Engineer: The target is a cytidylate kinase family protein from Candidatus Aenigmatarchaeota archaeon: MAVIVVSGMPGAGSSTVASLLAKRLNLRHFSAGDFFKKKAVESGVKEGETRRATEFLLTERGSRKDFHVDIDDLQRELAKAGNIVIDGKLSIRLLSGLYDVSVWLKAPDDVRARRISGRDGIPEKEALKAVKERDRIERQSFLRIYGFDTFSQENEAGIVVDTSDMTPEEIVNLIVKKMKESNKKGW
The starting design is a nanobody, numbered sequentially along its chain: QVQLQESGGGLVQPGGSLRLSCAASGSISSFLAVGWYRQAPGKQREQVATIFVVGITMYADSVKGRFTISRDNAKNTVYLQMNSLKPEDTAVYYCNAREFREGPRRGDSWGQGTQVTVSS

This is the structural model for those sequences.
């Protein structure tokens, strides 16, 4: 019964990497961020605007602790069920004791800005401002709701990957290699 | 407060099949998870099968490959298809719905149970 958790900085590729890792290992996949965005759409935020997830976090509904507790409870129950890769901004801390492998993905601000600039079609200077503001809003919001800094989860992760010069496939290859090296047999 | 009503239990010979239904008084898509537990005489209640709101399913090892949990959101009903039944499957089967935590009265909702008897 395998449970793998992937967290990281916004724009570091956590959801993409988690999806690919789940496919590679023939595991199920759950994304807390995707579920959060789905709930945002149900609350009136326009579908397909990923930058609007940060805006939803600032709303009364998106900032409520009980709403976030629901997502946390779902993550915990799925981890107990096993055979899953879970990705989420808070998952390393929130699922402590419930996973076999934890991965923290990081990248410098300028790398994350270039990725967002290319994906969203905005100038890099604008993307850099957005990345810094997104980091500030999310870290402050989650510090208020949960009492810890989301970026401090790097210190709790079993595997830390700087994604600066890596494709998602290369990142998955590295994670699998590190899992086999540290392993709990049968990877 | 949601109410759960099980049906479909009964007496069946080994190797037979039954389909249990759990009808909810409210929308099953609003629950974190809906599932089946069972309790045999003198035994603790044990988890059998669960379906999460996101569609992921979970089964006890003793029933994998024989039982299938499913749901119909339009009918607010969760089903347990039980095939290749064994005497060891004899128990009272309970439907359980786990609500998301909101407010001080959160917890599981349970049905009243339906008897499944597999006689050799």
How does it sit?

Analyst: All three binding loops take part. In CDR1, L32 rests against the target's D73, L74 and E77. In CDR2, F52 covers E77, L78 and A81, V53 touches L74, V54 sits on F30 and F35, I56 meets R28 and L78, and M58 reaches A81, while the backbone of T57 hydrogen-bonds to R28. In CDR3, R98 forms a salt bridge with E77 and F100 lies on D70. R101 pairs with D73, and its backbone hydrogen-bonds to D70, though its charge is also close to the target's R76. So the target offers a helix with acidic and greasy side chains, next to strands carrying R28, F30 and I84. These structures and binding outcomes are all computed; no measured affinities support them.

Engineer: Start with CDR2. What does V53L do?

Analyst: It is predicted to be damaging. V53 touches the target's L74 in the baseline, but the model gives no reliable placement for L53. Leucine is just as greasy and slightly larger, so a tight fit may be the problem, though the contacts can't confirm it. The baseline keeps V53.

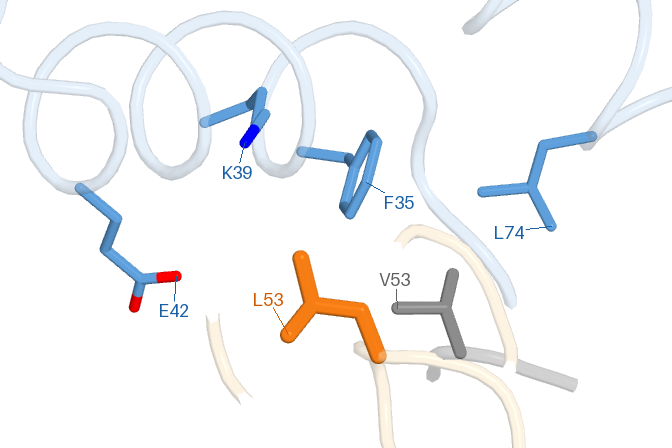
Close-up of V53L, with the old side chain in gray, the new one in orange and target residues F35, K39, E42 and L74 in blue. Here and below, any dashes link polar atoms that lie close in one sampled model; the text follows the consensus of the predictions, so the two can differ.

Engineer: In CDR1, what about L32A?

Analyst: Predicted binding is reduced. L32 lies against the target's D73, L74 and E77, and alanine has much less side chain to cover them. That loss of greasy surface is a likely reason, but the variant's own contacts are not reliably modelled. L32 stays.

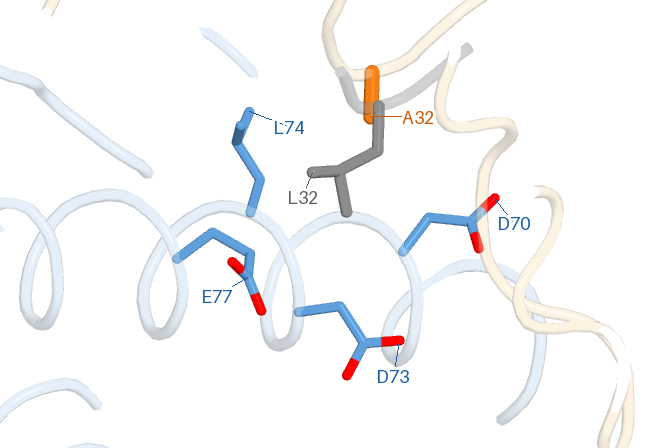
Close-up of L32A beside target residues D70, D73, L74 and E77.

Engineer: And at the same position, L32D?

Analyst: This one also underperforms the baseline in silico. Aspartate would put a negative charge where leucine sits near the target's D73 and E77, so repulsion probably contributes. Again there is no dependable pose to check that against, and L32 is retained.

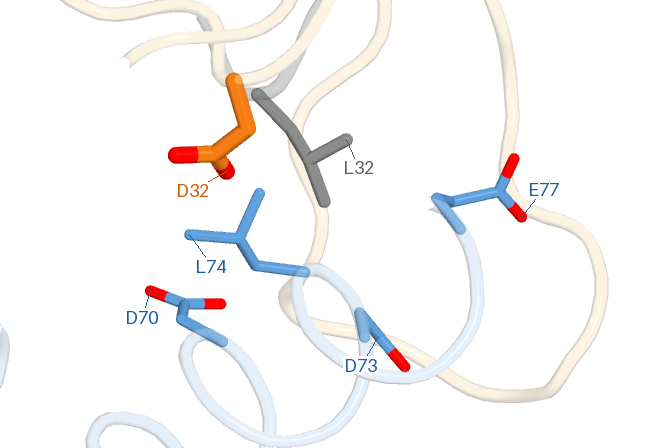
Close-up of L32D laid onto the earlier design's pose, near target residues D70, D73, L74 and E77.

Engineer: Next to it, A33 has no steady contact with the target. What does A33R do?

Analyst: It is predicted to boost binding by a large margin, and R33 joins the baseline. The new arginine lies along the target's E77 and forms a salt bridge with it, so opposite charges plausibly account for much of the gain. The whole pose also shifts: R98 now pairs with D70 as well and rests on D73, while L32 gains contact with D70 and gives up L74.

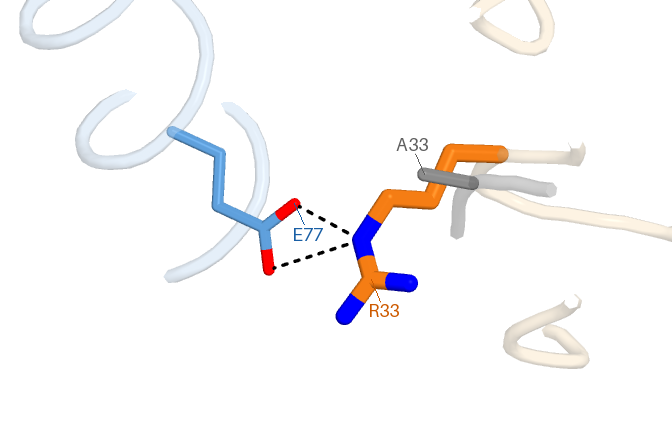
Close-up of A33R with target residue E77.

Engineer: With R33 in place, consider a pair, I56R + E102D, in CDR2 and CDR3.

Analyst: The pair is strongly disfavored by the calculation. In the baseline, I56 touches the target's R28 and L78, while E102 rests on R61 and F67 and forms salt bridges with R61 and R64. I56R would bring a positive charge towards R28, a plausible source of trouble. E102D keeps the negative charge on a shorter side chain. Neither new residue is placed with confidence, and the result can't be divided between them. Both mutations are dropped.

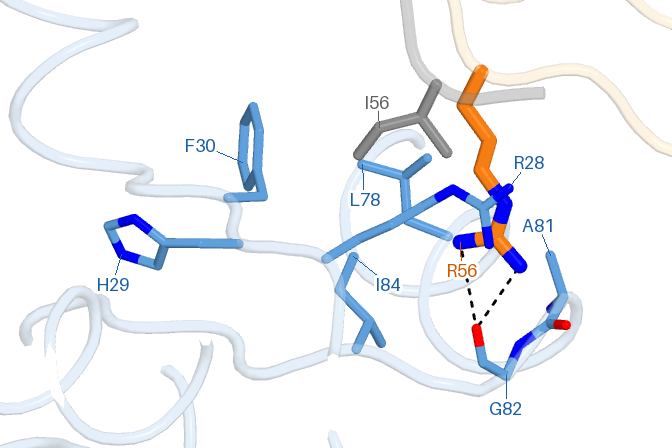
Close-up of I56R around target residues R28, H29, F30, L78, A81, G82 and I84.

Engineer: And I56M, on its own?

Analyst: It is predicted to be tolerated, with binding essentially unchanged. M56 keeps the contacts with the target's R28 and L78 and adds I84. One greasy side chain replaces another, which fits the neutral result. With no clear gain, the baseline keeps I56.

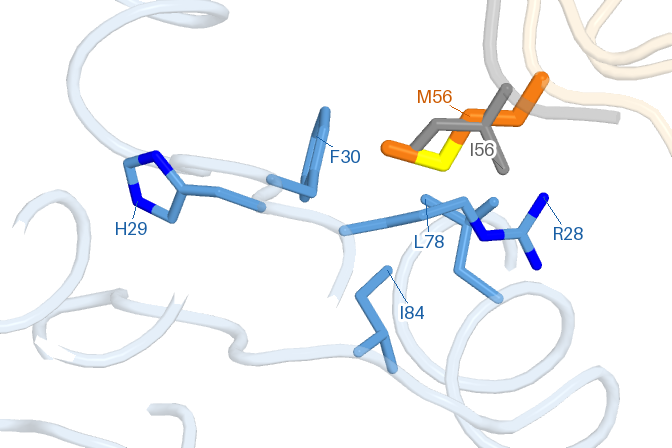
Close-up of I56M with target residues R28, H29, F30, L78 and I84.

Engineer: Now R33K + V54W, one mutation in CDR1 and one in CDR2.

Analyst: Predicted binding is sharply reduced. R33 pairs with the target's E77, and lysine would keep the positive charge. V54 sits on F30 and F35, where tryptophan is far bulkier. Crowding at 54 is one possible cause, but neither new side chain has a trustworthy pose, and the two effects can't be separated. R33 and V54 remain.

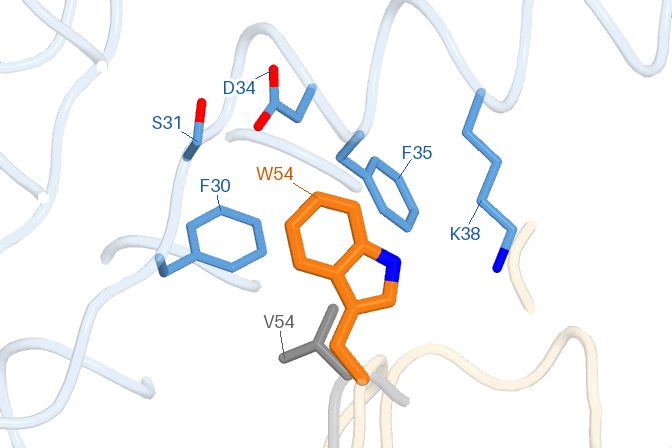
Close-up of V54W near target residues F30, S31, D34, F35 and K38.

Engineer: F52 is the large aromatic in CDR2. What happens with F52G?

Analyst: It is predicted to be severely damaging. In the current baseline, F52 spans the target's L74, E77 and L78. Glycine has no side chain to cover them, which likely explains the drop, although the variant's pose is too uncertain to inspect. F52 stays.

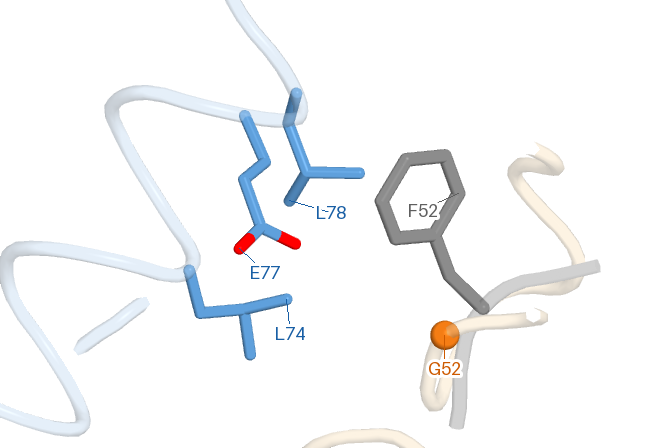
Close-up of F52G beside target residues L74, E77 and L78.

Engineer: Lysine could in principle pair with E77. How does F52K fare?

Analyst: Very poorly: the calculation disfavors it by a wide margin. The target's E77 is close, but so are the greasy L74 and L78, and a charged side chain suits those less well than phenylalanine. No reliable pose shows whether K52 reaches E77 at all. The baseline is unchanged.

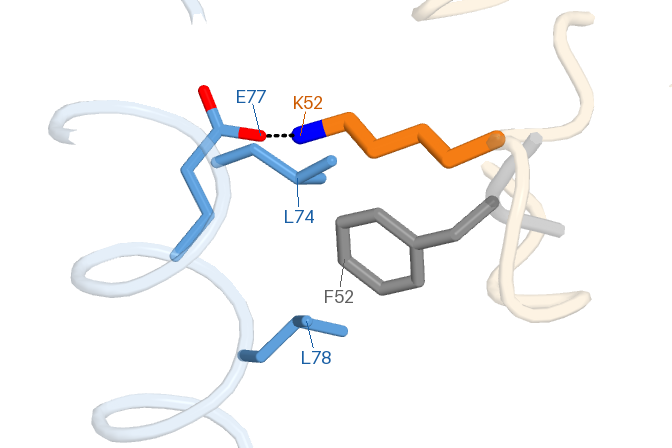
Close-up of F52K beside target residues L74, E77 and L78.

Engineer: Moving to CDR3, take F100L + G103Y.

Analyst: Together they are predicted to diminish binding greatly. F100 covers the target's K39, F67, D70 and I71; L100 still meets K39 and D70 and adds F35, but loses F67 and I71. At 103, the glycine's backbone hydrogen bond to D66 disappears, and Y103 finds no steady contact in its place. L32 regains L74, which evidently doesn't compensate. Either mutation could be responsible, and neither is kept.

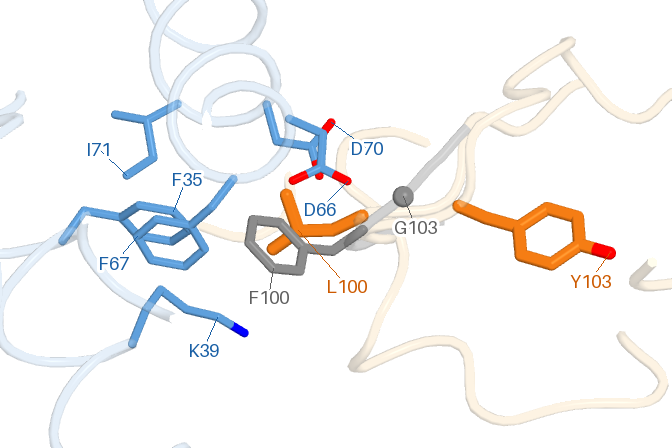
Close-up of F100L + G103Y with target residues F35, K39, D66, F67, D70 and I71.

Engineer: What about T57I + R98Q?

Analyst: This pair underperforms heavily in silico. R98 forms salt bridges with the target's D70, D73 and E77, and glutamine carries no charge to replace them, a likely contributor. T57 matters through its backbone hydrogen bond to R28, and whether I57 preserves that is unclear, because neither new residue is confidently placed. The baseline keeps T57 and R98.

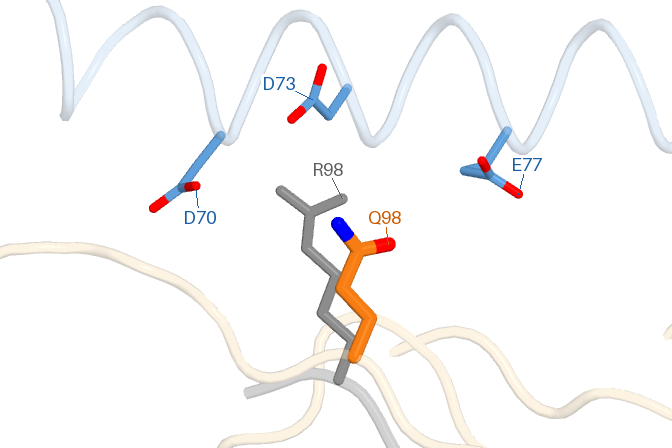
Close-up of R98Q near target residues D70, D73 and E77.

Engineer: Another CDR3 pair: E102S + R105G.

Analyst: It is predicted to be advantageous, and both mutations enter the baseline. On paper the trade looks costly. E102 gives up its salt bridges with the target's R61 and R64 and its contact with F67, and R105 gives up a salt bridge with D73. In return, S102 hydrogen-bonds to D70 through both its backbone and its side chain. L32 moves off D70 and back onto D73, L74 and E77, while F52 leaves L74 and R98 no longer pairs with D70. The contacts don't clearly explain the gain, nor which mutation brings it.

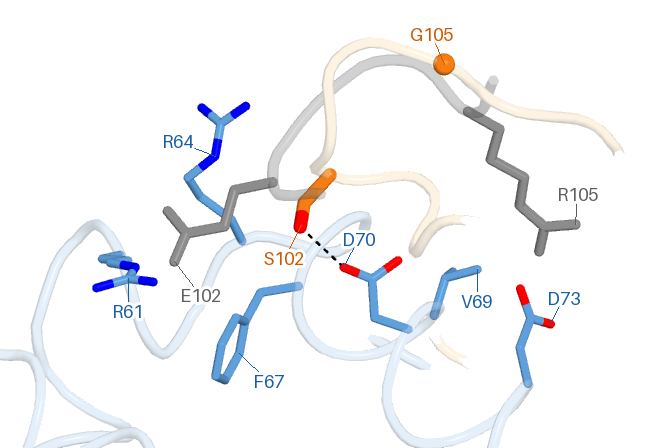
Close-up of E102S + R105G with target residues R61, R64, F67, V69, D70 and D73.

Engineer: On that baseline, try F52L + F100W.

Analyst: The result is much worse by prediction. Contact is not what's missing: L52 touches the target's L74, E77 and L78, and W100 spreads over F35, K39, F67, D70 and I71. But the pose shifts, and R33 loses its salt bridge with E77, which may be part of the cost. L32 also leaves D73 and E77 for D70, though R98 regains its pairing with D70 and M58 touches K80. The two mutations can't be told apart, and F52 and F100 stay.

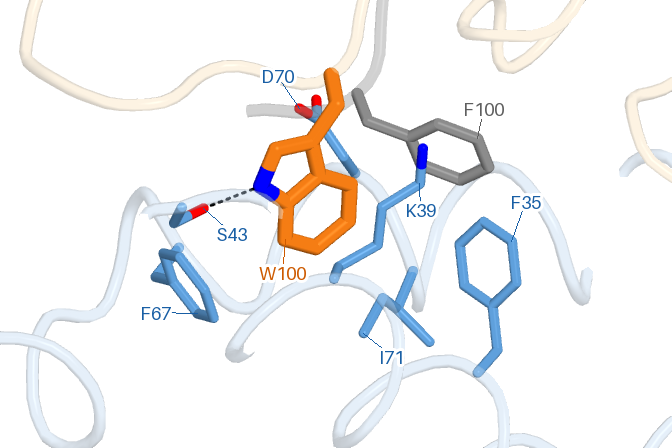
Close-up of F100W, with the old binder laid onto the new pose, near target residues F35, K39, S43, F67, D70 and I71.

Engineer: Then F52H + I56V, both in CDR2?

Analyst: Predicted binding falls steeply. H52 touches the target's L74, E77 and L78 and even hydrogen-bonds to E77, while V56 keeps I56's contacts with R28 and L78. The pose shifts, however: L32 trades D73 and E77 for D70, and V54 swaps F35 for L78. Histidine is more polar than phenylalanine, which may suit this greasy patch less, but the pairing leaves that open. Neither mutation is adopted.

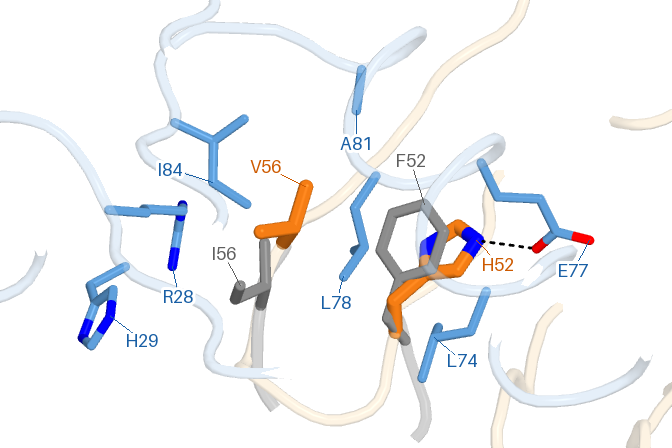
Close-up of F52H + I56V with target residues R28, H29, L74, E77, L78, A81 and I84.

Engineer: How about R33Y + T57P?

Analyst: The calculation strongly disfavors it. Y33 still lies against the target's E77 but has no positive charge to pair with it, a probable weakness. P57 preserves the backbone hydrogen bond to R28, so that contact doesn't account for the drop. As the pose moves, R98 also loses its salt bridge with E77, and L32 exchanges D73 and E77 for D70. The baseline holds on to R33 and T57.

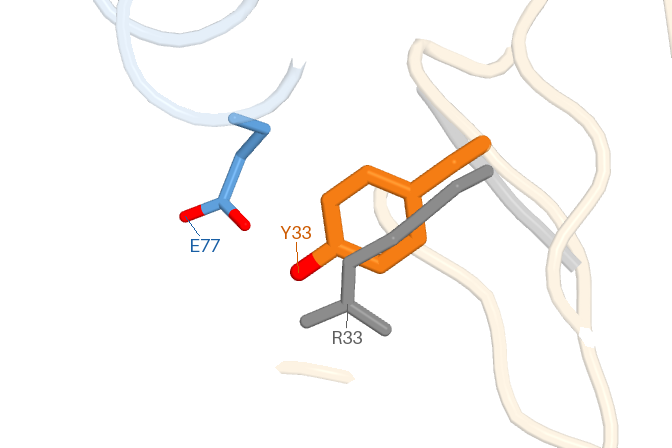
Close-up of R33Y with target residue E77.

Engineer: F100M alone would test that position more cleanly. What does it give?

Analyst: It is predicted to be damaging. M100 still sits on the target's D70, just as F100 does, but neighbouring S102 loses both its hydrogen bonds to D70. Methionine is greasy but not aromatic, so the ring may matter here, perhaps by helping to settle the loop. F100 is kept.

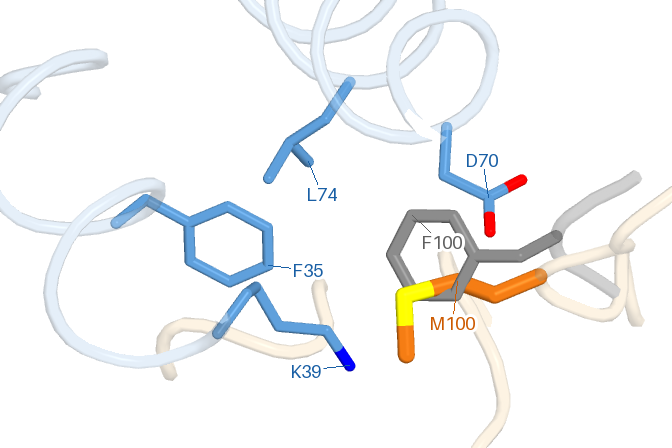
Close-up of F100M near target residues F35, K39, D70 and L74.

Engineer: P104 and G107 make no steady contact. What does P104R + G107R do?

Analyst: The pair outperforms the baseline in silico, and both arginines are carried forward. R107 forms salt bridges with the target's D73 and E77, so the added positive charge is a reasonable explanation. R104 finds no steady contact, though its share can't be ruled out. Meanwhile R101 moves its backbone hydrogen bond from D70 to D73 and now rests on D73 too.

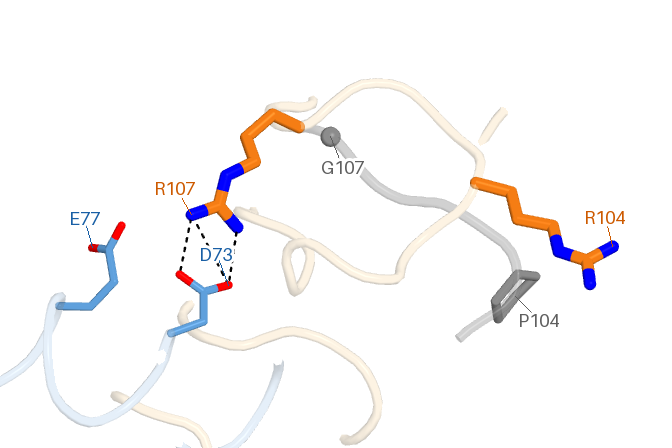
Close-up of P104R + G107R with target residues D73 and E77.

Engineer: And T57E + F100K on this version?

Analyst: It is predicted to be highly damaging. E57 is left with only a marginal contact with the target's R28, without the backbone hydrogen bond. K100 still touches D70, but its charge lies near that of K39, and this repulsion may hurt. L32 also loses L74 and E77, and R101's backbone bond returns from D73 to D70. The blame can't be assigned to one mutation, and both are rejected.

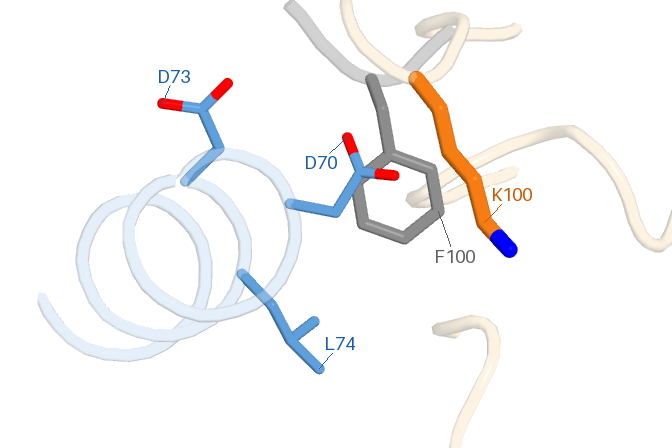
Close-up of F100K near target residues D70, D73 and L74.

Engineer: So which design stands as the overall best?

Analyst: The one carrying A33R + E102S + P104R + R105G + G107R, which is predicted to bind far better than the starting design. Its sequence is: QVQLQESGGGLVQPGGSLRLSCAASGSISSFLRVGWYRQAPGKQREQVATIFVVGITMYADSVKGRFTISRDNAKNTVYLQMNSLKPEDTAVYYCNAREFRSGRGRRDSWGQGTQVTVSS

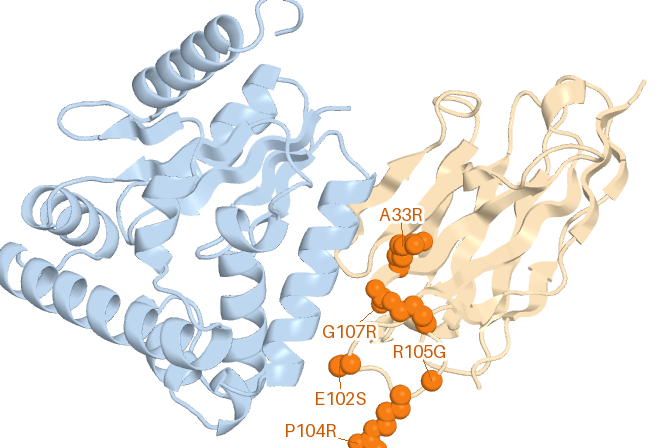
The whole final complex, with the target in pale blue, the binder in pale orange and the side chains that differ from the start as orange spheres.

Engineer: What does this target want from a binder?

Analyst: The predictions favor positive charge facing the target's acidic helix residues, D70, D73 and E77. Arginine at 33 is the clearest case, since A33R helps greatly by itself; lysine and tyrosine there fail only in pairs. R98 and R107 also form salt bridges with this stretch, but their mutations were tested only in company.

Beside the acids, the predictions favor greasy side chains. L32 should stay large and uncharged, as both alanine and aspartate do worse. Position 52 favors phenylalanine: glycine and lysine fail alone, leucine and histidine in pairs. V53 does better than leucine, and V54 seems a poor place to risk bulk. Position 56 accepts isoleucine or methionine, while arginine near the target's R28 looks risky.

At 100, phenylalanine is the best choice seen. Methionine alone is worse, and leucine, tryptophan and lysine all appear in losing pairs. S102 adds hydrogen bonds to D70, though its separate value is unproven. T57 contributes through its backbone, and every replacement there sits in a losing pair, so leaving it alone is the cautious choice.

What to avoid, then, is negative charge facing the acidic helix, positive charge crowding R28 or K39, and the loss of greasy cover over L74 and L78. A new contact is no guarantee either: several losing designs gain some while the rest of the interface shifts.